Designing a minibinder against DNA polymerase III subunit chi

The starting design was a 65-residue minibinder that laid two helices against a mostly loop-built surface of DNA polymerase III subunit chi from a Paracoccaceae bacterium. All structures and effects here were computed from predictions, and none was measured.

Target sequence: MVKVFFYQSDGPPTKLLFTLLEKSRSQDWNILLSCSDRDEVEFLHEQLWVQPDNHFVGMGIAGYEFDQFQPVLLSDKPHFTNDPQVMIATGNSTIEPDIVDKFTRIMVVFNQNDQKELEASREKWKLLSGLGHHMQLYCQDRNGWTLKAEANQEQKEGN

Starting binder sequence: SLTKEELIKILKNLGKFFDDEHKEKLKNSGKSVKEIKKELRIDYEEAGEVIIAMIKEKEEEEKKQ

The binder's first helix ran from target Phe69 and Phe66 to the target loop around Phe56. The second returned across target Trp49, setting its own Tyr44 among aromatic rings and forming salt bridges with target Asp53, Glu46 and Glu65. Each candidate carried mutations in the binder and was compared with the best design so far, the incumbent.

For binding to the target, Lys16Glu + Glu21Ile was predicted to be beneficial, and this candidate became the incumbent. Neither first-helix position had held a steady contact before. Ile21 still had none, and Glu16 lay near target Asp28, where like charges should repel. The contacts did not explain the gain.

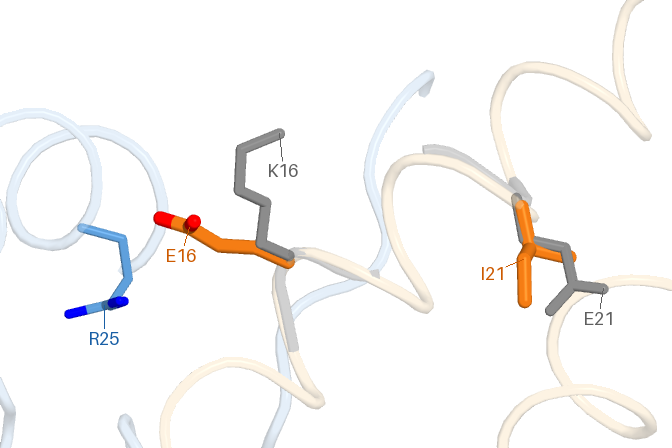
Lys16Glu + Glu21Ile near target Arg25, with old side chains in gray, new ones in orange and target residues in blue. Each close-up shows one of several predicted models, with close polar atoms joined by dashes; the text goes by what most predictions agree on, which may be fewer bonds.

With Glu45Tyr + Lys56Arg, predicted binding deteriorated relative to the incumbent. On the second helix, Glu45 had only grazed target His45, whereas tyrosine lay against it and hydrogen bonded to both it and the target Met59 backbone. Arg56 preserved the salt bridge to target Glu65. Added contacts thus did not guarantee a better design, and the cause of the loss was unclear.

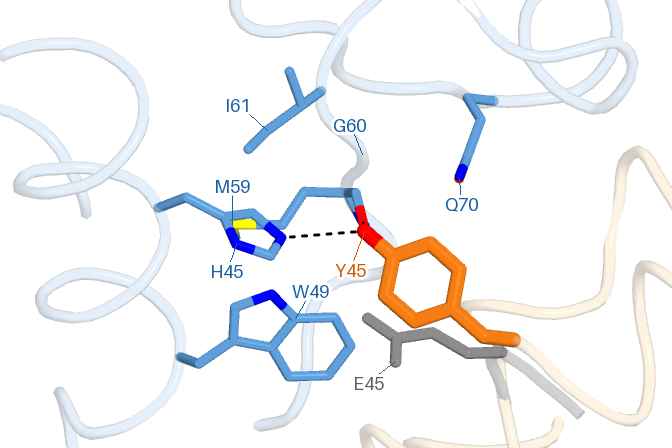
Glu45Tyr with target His45, Trp49 and Met59.

The His22Trp + Arg41Lys variant was predicted to bind far less tightly than the incumbent. Tryptophan spread along the target loop from Asp53 to Phe56 but gave up histidine's hydrogen bond to the Asp53 backbone. Lys41, shorter than arginine, still touched target Trp49 but lost the salt bridge to target Glu46. Either missing polar contact could have mattered.

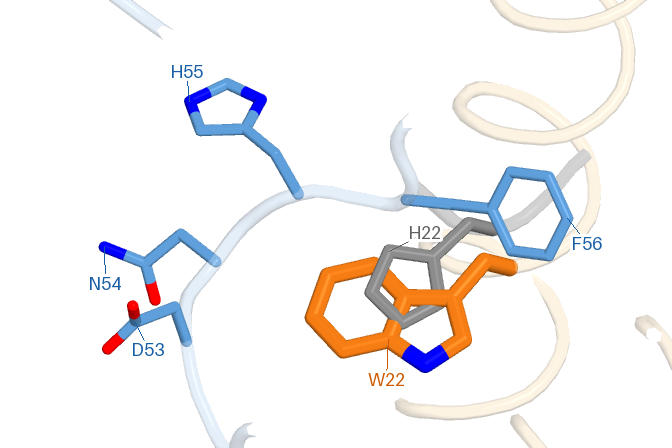
His22Trp with target Asp53, Asn54, His55 and Phe56.

Glu16Thr + Phe18Met was detrimental to predicted binding. Threonine removed the like-charge pairing with target Asp28, and methionine kept the contact with target Phe56, but binder Leu14 lost touch with target Phe66. A flexible chain may have supported this region less well than a rigid ring, although the two mutations were not separated.

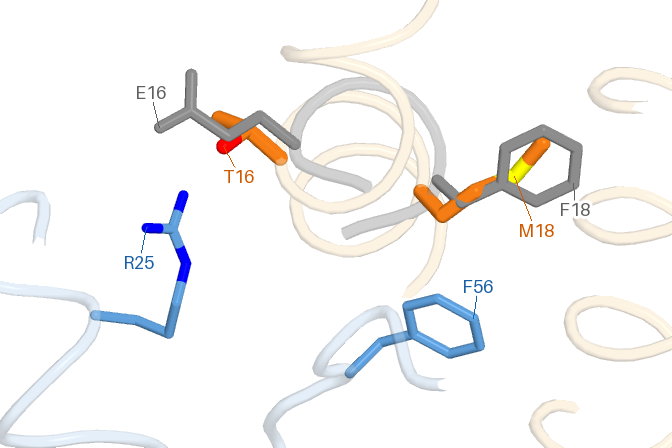
Phe18Met + Glu16Thr with target Arg25 and Phe56.

For Ile8Val + Arg41Met, modelled binding fell below the incumbent's. The smaller Val8 still reached target Phe69. Met41 touched target Trp49, Phe56 and Met59, but being uncharged it could not pair with target Glu46. The wider hydrophobic contact apparently did not make up for what was removed.

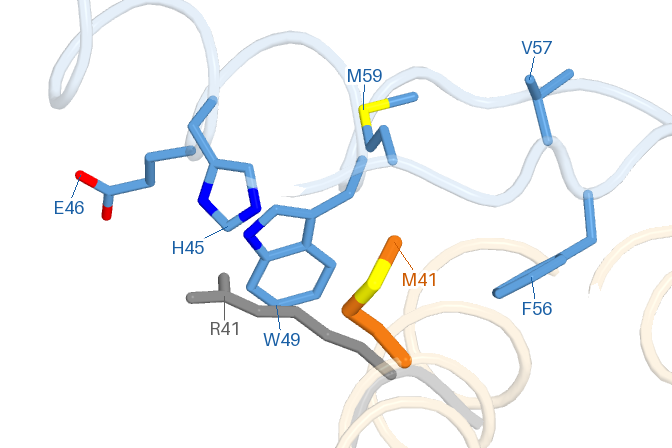
Arg41Met with target Glu46, Trp49, Phe56 and Met59.

The complex with Asp19Leu + Arg41Glu was expected to be far weaker than the incumbent's. It could not be positioned reliably, so only the old contacts were informative. Asp19 had hydrogen bonded to target His55 and the Phe56 backbone, which a leucine side chain cannot do. Glu41 would have brought a negative charge toward target Glu46, arginine's former partner.

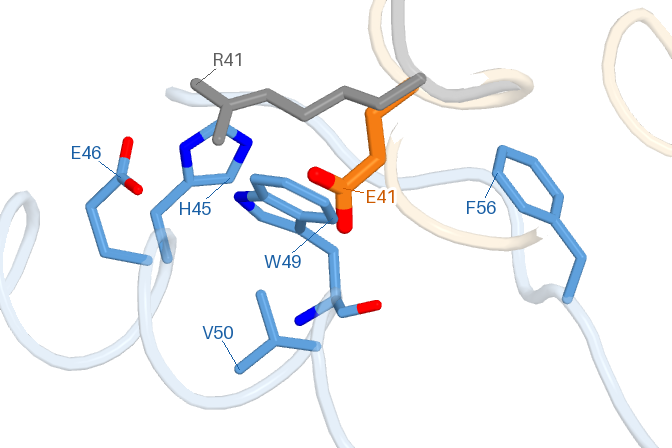
Arg41Glu laid onto the earlier design's pose, with target Glu46, Trp49 and Phe56.

Gly15Pro + Gly48Leu was computed to benefit binding and was carried forward. Both glycines had made only glancing contact. Now Pro15 on the first helix met target Pro71, and Leu48 on the second rested against target Phe66. Binder Glu49 also reached that ring, while binder Leu11, Leu14 and Tyr44 lost contact with it. Filling empty space with nonpolar side chains plausibly helped, though neither mutation could be credited alone.

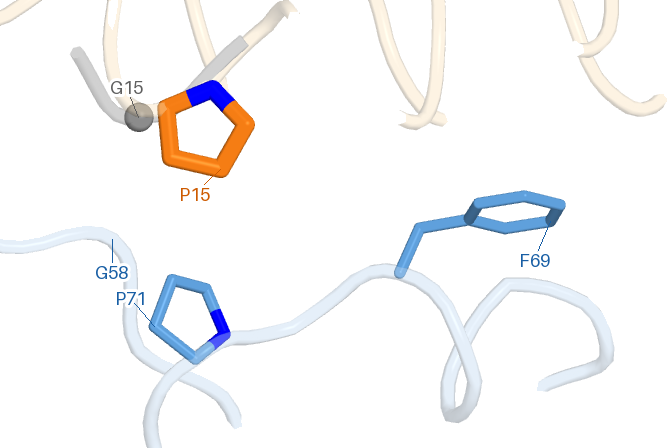
Gly15Pro with target Gly58, Phe69 and Pro71.

With Leu11Phe + Lys37Met, predicted binding deteriorated sharply, and no dependable arrangement emerged. Lys37 had donated hydrogen bonds to the backbone of target Gln51 and His55, and methionine has no amino group to do so. Leu11 had lain against target Phe69, where a bulkier ring may also have fitted poorly.

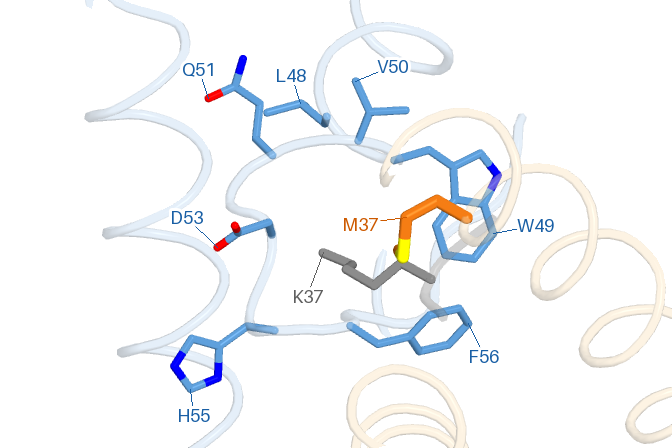
Lys37Met with target Gln51, Asp53 and His55.

The Ile8Val + Val33Tyr variant was predicted to bind about as tightly as the incumbent, which stayed in place. Val8 again kept its contact with target Phe69. On the second helix, Tyr33 touched target Asp53 but lost valine's contact with target Pro52. The apparent tolerance of Val8 suggested that Arg41Met had been the costly half of the earlier pair.

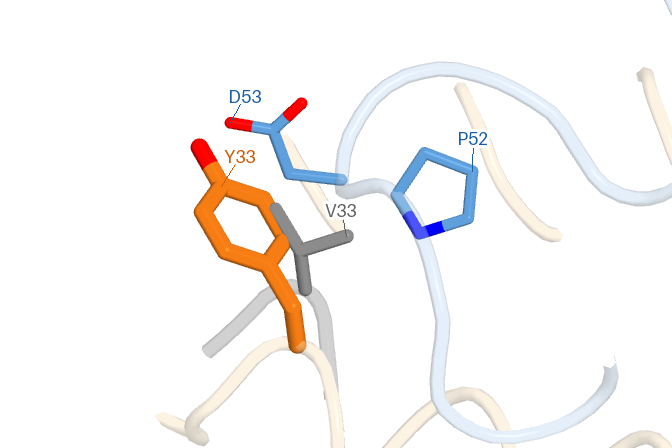
Val33Tyr with target Pro52 and Asp53.

For predicted binding, Val33Asn + Arg41Ile was strongly detrimental. Asn33 exchanged packing against target Pro52 and Asp53 for a hydrogen bond to the Asp53 backbone, while binder His22 shifted its own bond from that backbone to target Asn54. Ile41 still touched target Trp49. Losing arginine was a recurring suspect, but its salt bridge was absent from this incumbent's model, so charge pairing may not have been its only role.

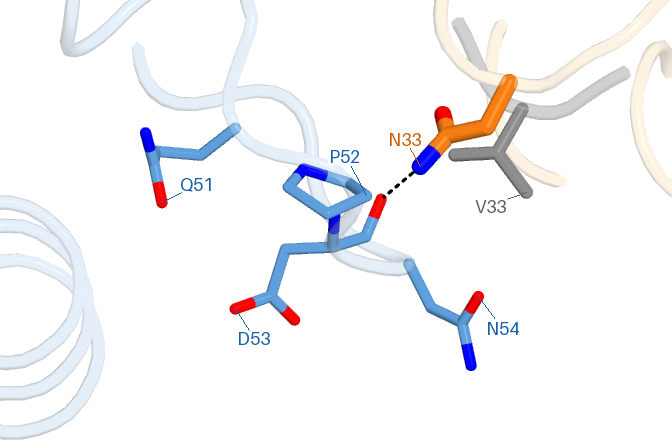
Val33Asn with target Pro52, Asp53 and Asn54.

For Lys12Val + Leu40Lys, expected binding dropped far below the incumbent's, and the binder's placement became uncertain. Lys12 had leaned on target Phe69 and Leu40 on target Phe56. Valine shortened the first side chain, while lysine introduced a charge at a hydrophobic contact, probably the greater disturbance.

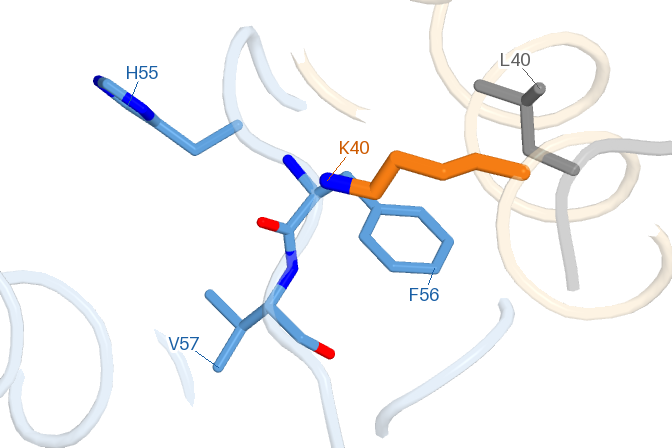
Leu40Lys laid onto the earlier design's pose, with target His55, Phe56 and Val57.

The complex with Arg41Tyr + Tyr44Phe was predicted to be much weaker, and its geometry was unreliable. Tyr44 had nestled among target Trp49, Phe56, Gly58 and Gln70, hydrogen bonding to the glutamine. Phenylalanine lacks the hydroxyl for that bond, but the simultaneous replacement of Arg41 beside target Trp49 left the hydroxyl's value unresolved.

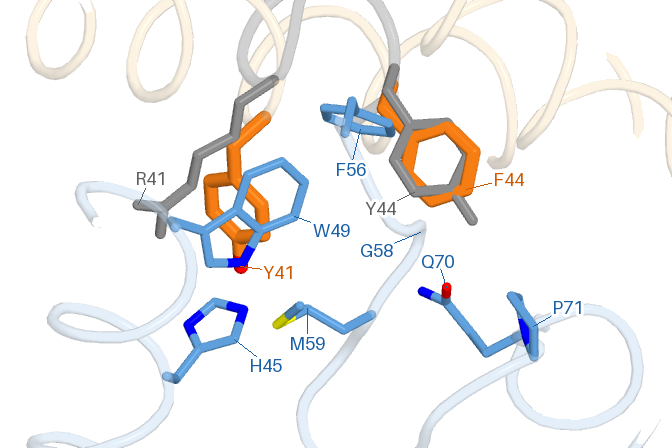
Tyr44Phe + Arg41Tyr with target Trp49, Phe56, Gly58 and Gln70.

Lys12Ile + Lys23Ser was roughly neutral for predicted binding and was not kept. Isoleucine met target Phe69 as lysine had, suggesting that a carbon surface sufficed there. Ser23, like the lysine before it, only brushed the target loop at Asn54. Tolerance of a branched residue at position 12 strengthened the earlier suspicion of Leu40Lys.

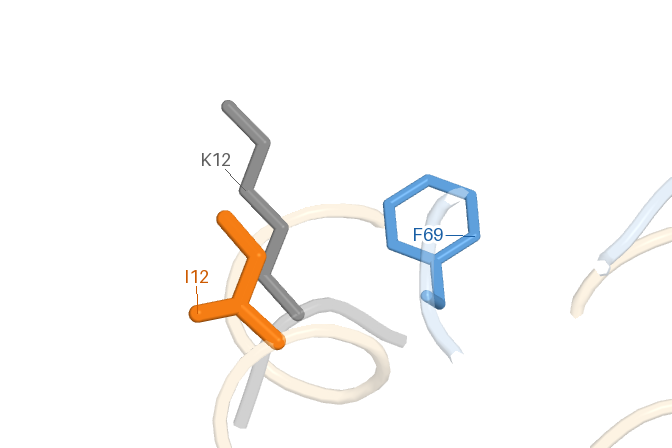
Lys12Ile with target Phe69.

With His22Tyr + Tyr44Glu, modelled binding deteriorated greatly, leaving no trustworthy structure. Glutamate would have replaced the central ring with a charge between target Trp49 and Phe56, a likely penalty. The effect of tyrosine on histidine's bond to the target Asp53 backbone could not be assessed.

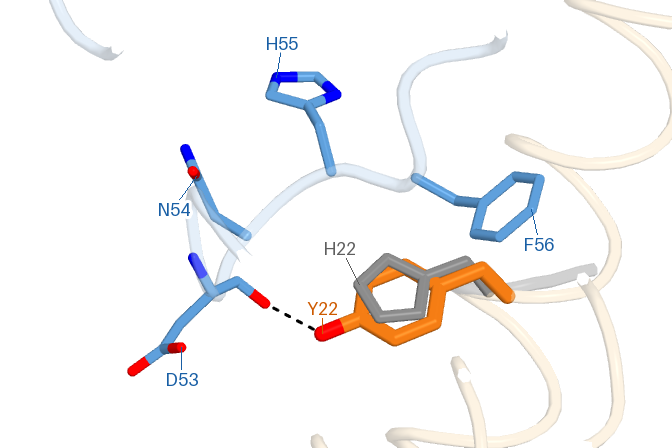
His22Tyr with target Asp53, Asn54, His55 and Phe56.

The Phe18Val + Leu48Glu variant was expected to bind far less tightly than the incumbent, and it too found no clear position. Both mutations altered nonpolar contacts. Valine offered less reach toward target Phe56, and glutamate put a charge where leucine had covered target Phe66.

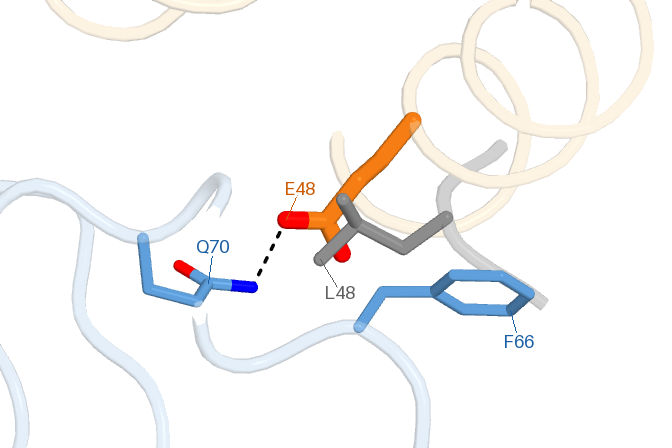
Leu48Glu with target Phe66 and Gln70.

Phe18Lys + Tyr44Trp was predicted to be highly detrimental. Trp44 kept tyrosine's contacts, including a hydrogen bond to target Gln70, and added target Pro71. Lys18 still touched target Phe56. Binder His22 gained target Asn54, while binder Lys12 lost target Phe69. These modest changes did not explain so large a loss, though a charge beside target Phe56 or crowding by tryptophan might have contributed.

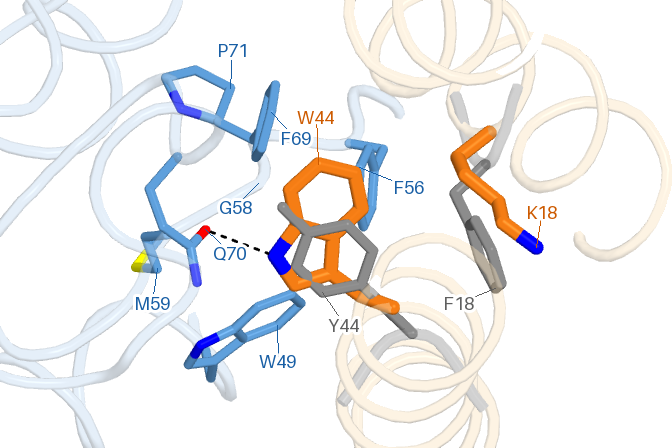
Tyr44Trp + Phe18Lys with target Trp49, Phe56, Gln70 and Pro71.

With His22Phe + Lys23Gln, predicted binding improved, and this candidate became the incumbent. Phe22 gave up the bond to the target Asp53 backbone but lay along target Asn54, His55 and Phe56. Gln23 turned a marginal contact into a hydrogen bond to the target Asn54 backbone, and binder Asp19 gained packing against target Phe56. Histidine's bond was therefore dispensable in this combination. The earlier losses with tryptophan and tyrosine might have come from their accompanying mutations or their greater size.

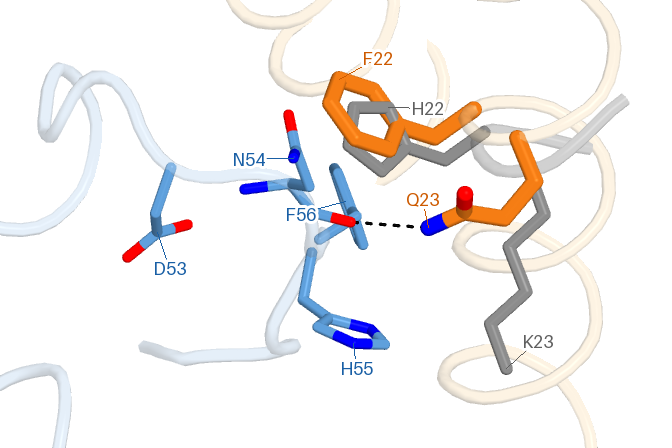
His22Phe + Lys23Gln with target Asp53, Asn54, His55 and Phe56.

The best design overall carried Gly15Pro + Lys16Glu + Glu21Ile + His22Phe + Lys23Gln + Gly48Leu. It was predicted to bind far better than the starting design, with a confidently modelled interface.

Final binder sequence: SLTKEELIKILKNLPEFFDDIFQEKLKNSGKSVKEIKKELRIDYEEALEVIIAMIKEKEEEEKKQ

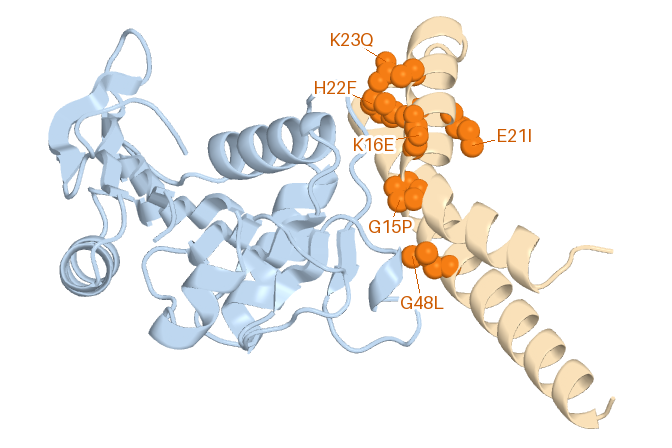
The whole final complex, with the target in pale blue, the binder in pale orange and the side chains that differ from the start as orange spheres.

The predictions favored a hydrophobic center with polar anchors around it, although paired mutations made each assignment an inference. Target Phe56 was best surrounded by binder rings at 18, 22 and 44 and leucine at 40, with Tyr44 also bonding to target Gln70. Nonpolar Pro15 and Leu48 suited target Pro71 and Phe66. Target Phe69 was covered by binder Ile8, Leu11 and Lys12, with some latitude at 8 and 12.

Among the polar positions, the predictions favored binder Asp19, Gln23 and Lys37 for hydrogen bonds to the target loop from Gln51 to Phe56, and a positive side chain at 56 facing target Glu65. They also favored binder Arg41 against target Trp49 and Glu46, since every candidate replacing it, even with lysine, fared worse. The changes to avoid were charges at binder positions 18, 40, 44 and 48, smaller side chains at 18, and nonpolar replacements for the anchors at 19, 37 and 41.